# Mutating a Minibinder Against a Bacterial DNA Glycosylase

The target was a putative bacterial 3-methyladenine DNA glycosylase.

Target sequence: MNILPRSFYDRLAKDVAPELLGMNLIRTLDGVPRIGRIVEVEAYLGPPDLAAHSTKGLTRRTKVMYGPPGYAYVYLIYGMYHCLNAVTGPGEHSSAVLIRALEPISGVESATNGPGKLCRALGIDLSLYGHDLTEGELVIARPEGPREAFTIATSPRIGVDYAKEWALEPLRFTIAGNPFLSRR

Starting binder: EKVYTMSEFLHIVNQLPEKVQIKIGKKLKELGLIPDDGDQDFKRKITEDEMLKILKESAKDVEEDEANQ

Predicted complex (target, then binder):
Amino acid sequence: MNILPRSFYDRLAKDVAPELLGMNLIRTLDGVPRIGRIVEVEAYLGPPDLAAHSTKGLTRRTKVMYGPPGYAYVYLIYGMYHCLNAVTGPGEHSSAVLIRALEPISGVESATNGPGKLCRALGIDLSLYGHDLTEGELVIARPEGPREAFTIATSPRIGVDYAKEWALEPLRFTIAGNPFLSRR
Amino acid sequence: EKVYTMSEFLHIVNQLPEKVQIKIGKKLKELGLIPDDGDQDFKRKITEDEMLKILKESAKDVEEDEANQ
Repeated sequence: MNILPRSFYDRLAKDVAPELLGMNLIRTLDGVPRIGRIVEVEAYLGPPDLAAHSTKGLTRRTKVMYGPPGYAYVYLIYGMYHCLNAVTGPGEHSSAVLIRALEPISGVESATNGPGKLCRALGIDLSLYGHDLTEGELVIARPEGPREAFTIATSPRIGVDYAKEWALEPLRFTIAGNPFLSRR
Repeated sequence: EKVYTMSEFLHIVNQLPEKVQIKIGKKLKELGLIPDDGDQDFKRKITEDEMLKILKESAKDVEEDEANQ
């Protein structure tokens, strides 16, 4: 298994985000892996990015964002759905990449074409807040075999109207034309 | 009448205590205001009256839960 090392995450969120496309998100529950290929992500840059959770500074919710890169930041949204983020650097920069959609690869029995859906499908919840993505029951890994060729599309992030001019920044990255995108 | 996008309302919701968020989320689902995962149109509008109704009912539900402890 070719798990992404911490140095992969210790870079700017805008650089990490597109490089996560095509990687496998692997959630192991009771020894059984659930695997999805990442096809849609969004970068959140930290201040002054008005869309980022860290815009309000250090809170109990955002604490992990101010820590080392390569850790999971999981939060509840709409009171009902979990969202998974990978904390990025460089250093402790309060930035992250949101995983928004997966192509199901193995062990996945429900929809993954949305940030809440994929968390439900892989069994990702607040128990993974602060989990080290370089080891254990939730990791991101390079697929084995030849790299798949794909075109990366960029677009504005979804659902961030409140972020004013930052809502227009092209910080959503997708595998172009993939049928499992949350939005075309 | 003053209106908001769902994105603007949900930004406010995400800043509330978790117990309140859970009640709000349940009501938004009951009203069909949380988007179906296949089409997440956060540009949908909600009126101030709808927001206040949801907030008031959710706060009351939290109070009732705490009274039943």

All structures and binding changes described here were computed, and none was measured.

## Round 1: G25T/Q40P

Binder G25 lay in helix 2 and Q40 in a loop. Neither had assignable contacts, since the starting design could not be placed reliably on the target. G25T/Q40P was predicted to improve binding and became the baseline.

T25 hydrogen-bonded to the backbone of target Y78, and both new residues rested against target M80. Threonine may have supplied an anchor while proline stiffened the loop, but their contributions could not be separated.

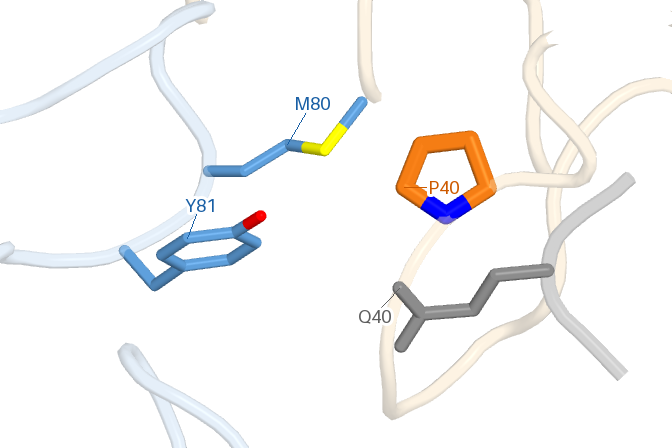
Q40P near target M80 and Y81, with the old binder overlaid on the new pose, the old side chain gray, the new one orange and target residues blue. These views use one predicted model apiece and draw its polar contacts as dashes; the text goes by what most predictions agree on, which may be fewer bonds.

## Round 2: E18Q/F42Y

E18, in binder helix 2, contacted target L76, while loop residue F42 lay against target Y78, I158 and G159. When modeled, E18Q/F42Y appeared to leave binding essentially unaffected, and the baseline stood.

Q18 still met target L76, and Y42 kept target I158 and G159 but not Y78. Binder N14 lost a backbone hydrogen bond to target R61. Both mutations roughly preserved side-chain shape, which may explain the even result.

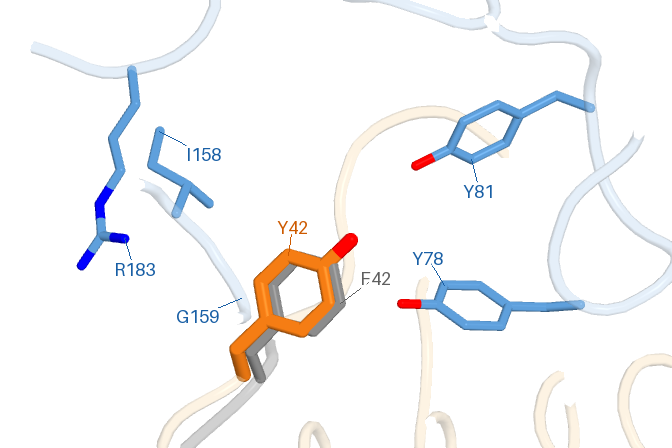
F42Y beside target Y78, Y81, I158, G159 and R183.

## Round 3: E8W/L10Y

In binder helix 1, E8 touched target Y162 and L10 touched target Y78. The E8W/L10Y variant was expected to bind more weakly than the baseline and was set aside.

No dependable binding arrangement emerged. The larger aromatic side chains may have crowded the helix against the target, though either could have been responsible.

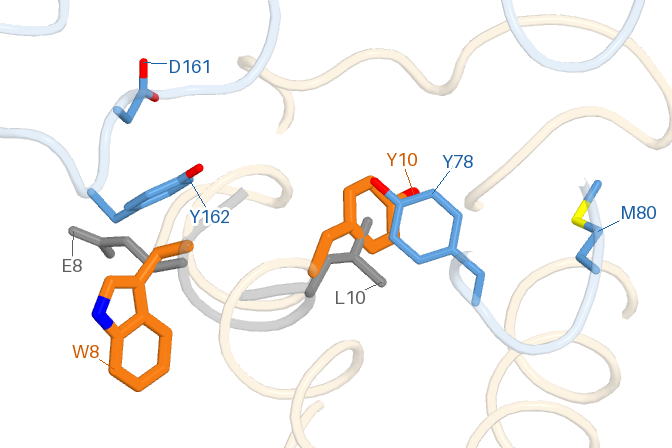
The E8W/L10Y sites with target Y78, M80, D161 and Y162.

## Round 4: V3T/K27R/K29I

Binder V3, in strand 1, and K27 and K29, in helix 2, had no persistent target contacts. V3T/K27R/K29I greatly strengthened predicted binding, and all three were carried forward.

Only I29 reached the target, grazing M80 and Y81, but the binder shifted. Its Q21, T25 and K26 gained packing against target G79, Y78 and M80, respectively, while contacts with target R61 and L76 were lost. The benefit plausibly came indirectly, from reseating helix 2.

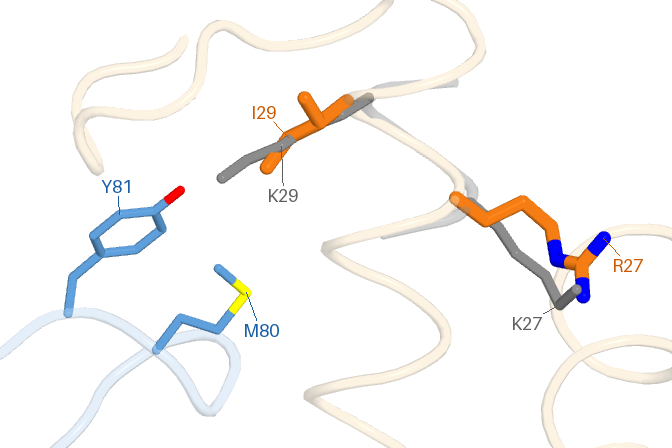
K27R/K29I with target M80 and Y81.

## Round 5: I34M/F42Y

Of these binder loop residues, I34 made no lasting contact and F42 lay against target I158 and G159. I34M/F42Y improved predicted binding, giving a new baseline.

M34 settled against target Y78 and Y81, as suits a flexible, sulfur-containing side chain beside aromatic rings. Y42 kept the existing packing and added a hydrogen bond to target Y78. That bond had been absent in round 2, so any benefit from tyrosine may have depended on its altered surroundings.

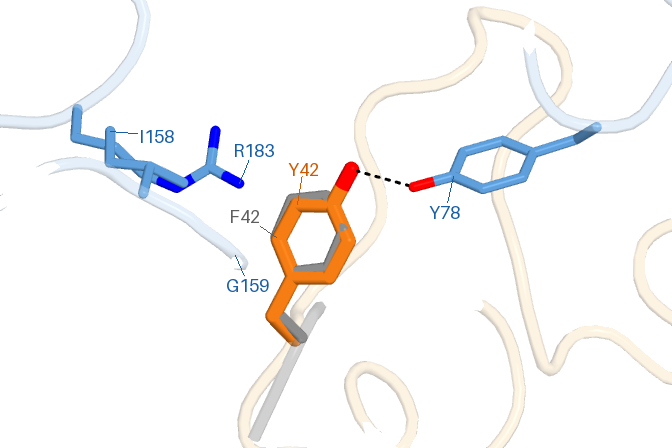
F42Y with target Y78, I158, G159 and R183.

## Round 6: T25G/M34L

Binder T25 hydrogen-bonded to the backbone of target Y78 and nestled among Y78, M80 and Y81; binder M34 touched both tyrosines. In the model, T25G/M34L appeared to impair binding severely and was dropped.

G25 only brushed the target, and L34 exchanged target Y81 for M80. Binder N14 and Q21 also lost contacts with target Y78. Removing the threonine anchor was a likely cause, although leucine may have contributed.

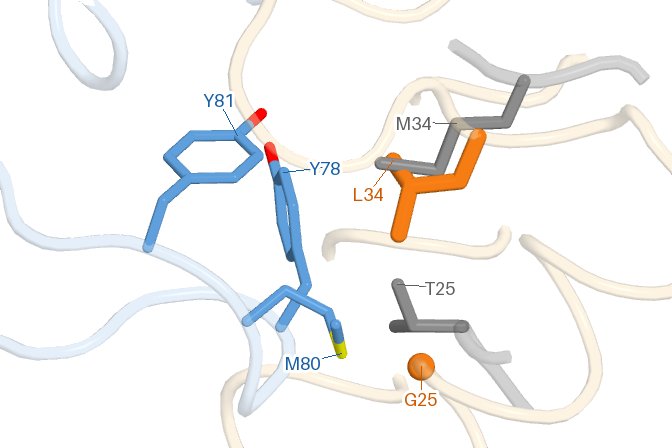
T25G/M34L against target Y78, M80 and Y81.

## Round 7: I29Q/P40T/Y42N

Binder I29 grazed target M80 and Y81, and the P40 backbone hydrogen-bonded to target R183. Binder Y42 engaged target Y78, I158 and G159. The I29Q/P40T/Y42N variant was predicted to bind far more weakly than the baseline, which was retained.

Q29 and T40 made only glancing contacts, and N42 made no consistent ones. Losing the aromatic ring and both loop hydrogen bonds presumably loosened this edge of the interface.

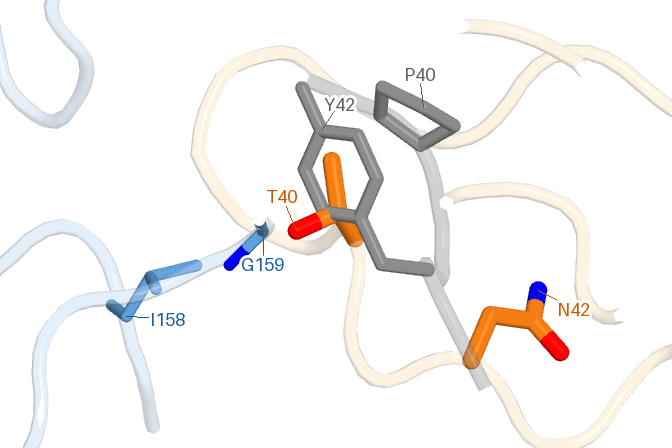
P40T/Y42N near target I158 and G159, with the old binder overlaid on the new pose.

## Round 8: E18N/T25G/G38D

Binder E18 lightly touched target L76 and G79, loop residue G38 skimmed target Y78 and Y81, and T25 held the target Y78 backbone. E18N/T25G/G38D sharply weakened computed binding and was discarded.

The variant could not be positioned with confidence. Glycine at position 25 was again suspect, but so was placing a charged aspartate beside the target's aromatic rings.

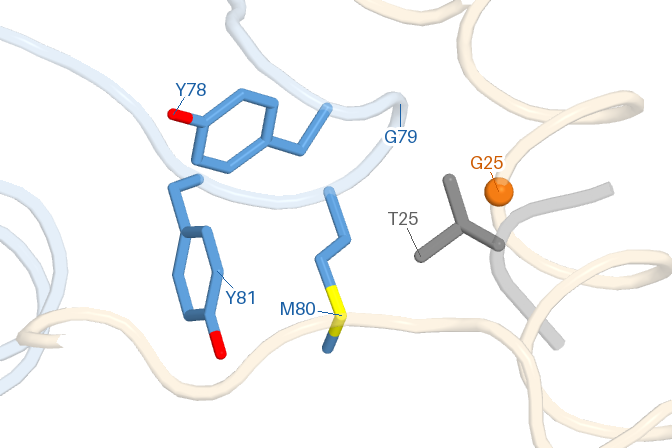
The T25G site with target Y78, G79, M80 and Y81.

## Round 9: L10I/K26Q

Binder L10 rested on target Y78, and K26, in helix 2, on target M80. L10I/K26Q probably impaired binding greatly, according to the prediction, and was not kept.

I10 still met target Y78, whereas Q26 scarcely reached target M80. Lysine's long hydrocarbon stem may have covered methionine better, and isoleucine is less suited to helices than leucine. The modest contact changes did not fully explain so large a loss.

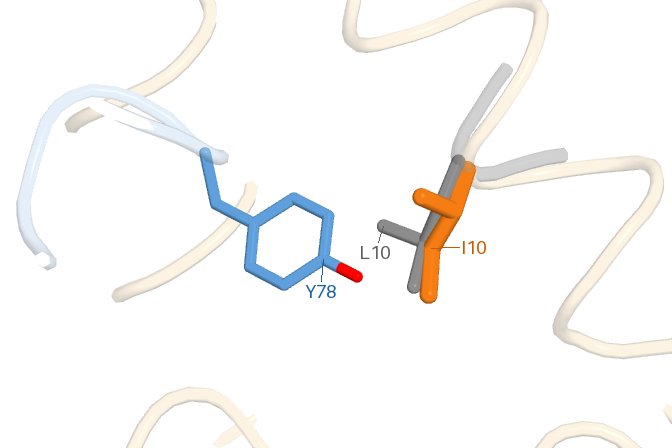
L10I beside target Y78.

## Round 10: H11V/Y42Q

H11, in binder helix 1, contacted target Y162, while Y42 bridged target Y78, I158 and G159. As modeled, H11V/Y42Q appeared to impair binding heavily, leaving the baseline in place.

V11 still touched target Y162, but Q42 retained only target G159, and binder S7 lost its hydrogen bond to that glycine. Together with round 7, this suggested that an amide could not replace the ring at position 42, although neither round isolated it.

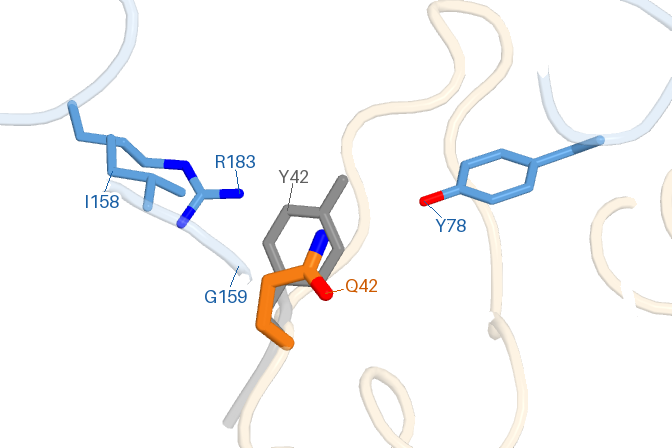
Y42Q with target Y78, I158, G159 and R183.

## Round 11: P35Q/D39S

In the binder loop, P35 brushed target Y81 and D39 formed salt bridges with target R100 and R183. Much weaker binding than the baseline's was expected of P35Q/D39S, and it was rejected.

Q35 remained a marginal contact, and S39 merely grazed target K117. Both salt bridges vanished, as did one between binder D36 and target R120. This basic patch likely needed a negative charge, and replacing proline may also have unsettled the loop.

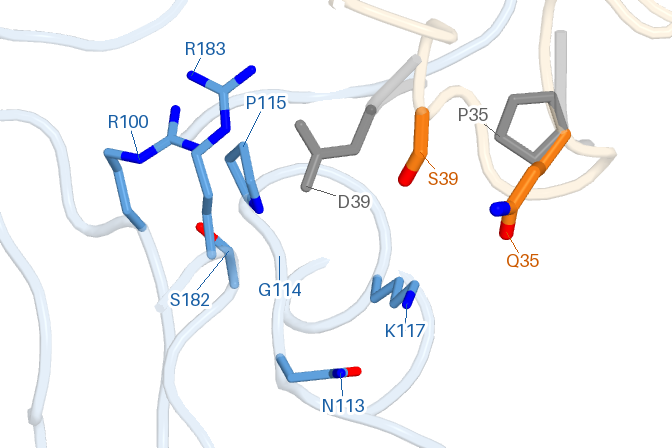
P35Q/D39S with target residues including R100, K117 and R183.

## Round 12: E18Q/T25G

Binder E18 skirted target L76 and G79, while T25 sat against target Y78, M80 and Y81. E18Q/T25G greatly weakened predicted binding and was not adopted.

Q18 packed against target L76, but G25 lost the hydrogen bond and kept only a faint contact with target Y78. Since E18Q had been tolerated alongside F42Y in round 2, on an earlier baseline, T25G was the likelier cause. Glycine both removes the side chain and tends to destabilize helices.

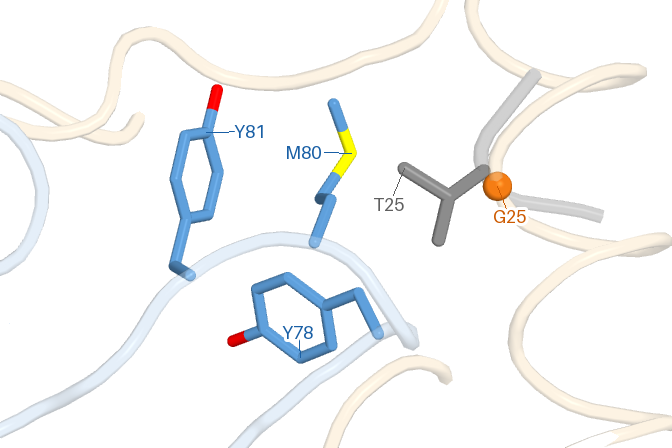
T25G beside target Y78, M80 and Y81.

## Round 13: Q21Y/G38F

Q21, in binder helix 2, hydrogen-bonded to the backbone of target Y78 and G79; binder G38 lay just within reach of target Y78 and Y81. Q21Y/G38F probably caused a large loss of binding in the model, so the baseline stayed.

Y21 touched target G79 without either bond. F38 contacted target I77, Y78, Y81, C83 and P115, but the binder shifted, and its S7 and H11 lost interactions. The added nonpolar contact apparently could not offset the lost hydrogen bonds, or itself displaced the binder.

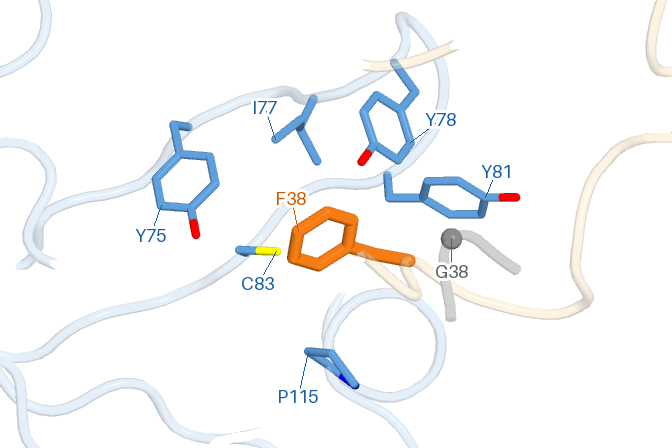
G38F among target Y75, I77, Y78, Y81, C83 and P115.

## Round 14: S7T/N14M

In binder helix 1, S7 and N14 hydrogen-bonded to the target backbone at G159 and Y78, respectively. The modeled S7T/N14M pair appeared to impair binding severely and was abandoned.

T7 lay against target G159 and D161, and M14 against target I77 and Y78, but both bonds disappeared. Methionine lacks asparagine's amide, and threonine's extra methyl group may have misdirected its hydroxyl.

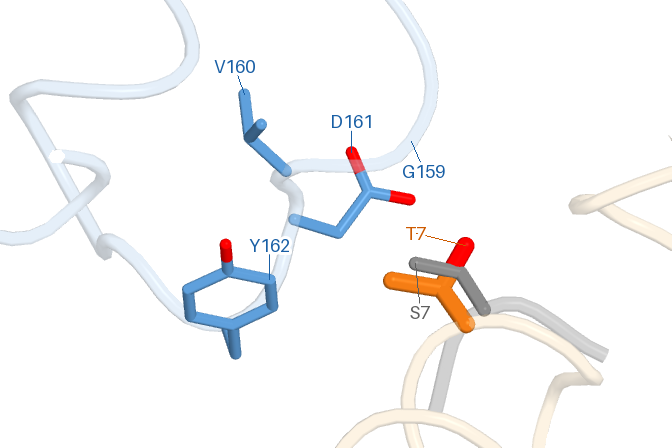
S7T near target G159, V160, D161 and Y162.

## Round 15: L10K/D37Q

Binder L10 leaned on target Y78, and loop residue D37 formed a salt bridge with target K117. The L10K/D37Q variant was predicted to bind much more weakly than the baseline and was not retained.

No credible complex was obtained. Removing an acid opposite lysine and introducing charge at a nonpolar contact were both plausible causes.

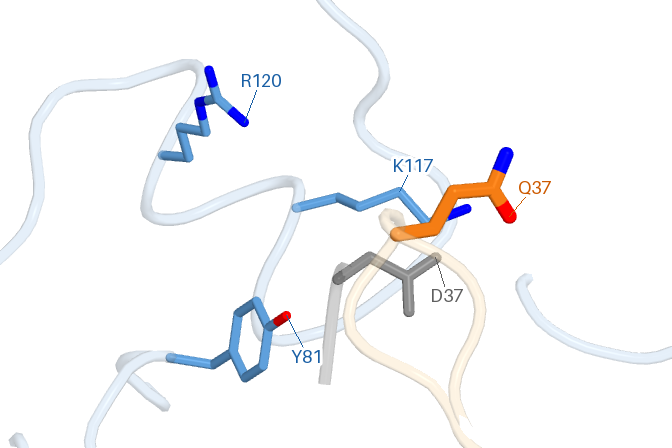
The D37Q site with target Y81, K117 and R120.

## The resulting design

The best design came from round 5. It carried V3T/G25T/K27R/K29I/I34M/Q40P/F42Y and was predicted to bind far better than the starting binder, with a confidently modeled interface.

Final binder: EKTYTMSEFLHIVNQLPEKVQIKITKRLIELGLMPDDGDPDYKRKITEDEMLKILKESAKDVEEDEANQ

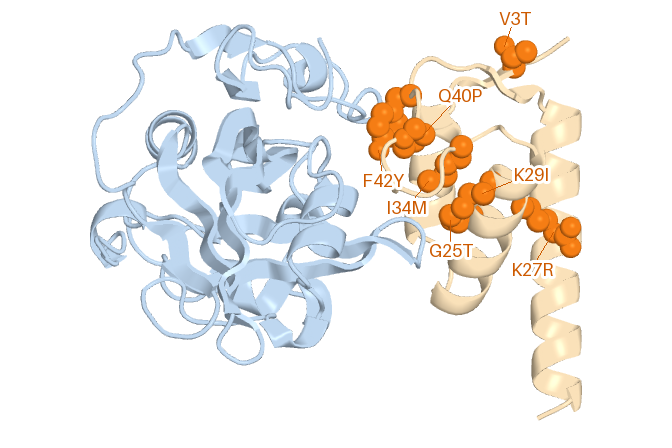
The final complex, with the target pale blue, the binder pale orange and side chains differing from the start as orange spheres.

## What the target asked of a binder

The predictions favored surrounding target Y78 through Y81 with both polar and nonpolar groups. Binder N14, Q21 and T25 offered amides or a hydroxyl to the exposed backbone, while binder L10, I22, M34 and the stem of K26 supplied packing.

Along target I158 through Y162, they favored a small hydroxyl side chain at binder position 7 and an aromatic ring at 42, with binder H11 adding contact. Acidic binder residues at 36, 37 and 39 complemented target R120, K117, R100 and R183, supported by the backbone of binder P40.

The predictions disfavored variants with glycine at binder position 25, amides at 42, neutral residues at 37 or 39, replacements for L10, or bulk in place of the hydrogen bonds at 14 and 21. Because mutations always came in groups, each of these single-position preferences remains an inference.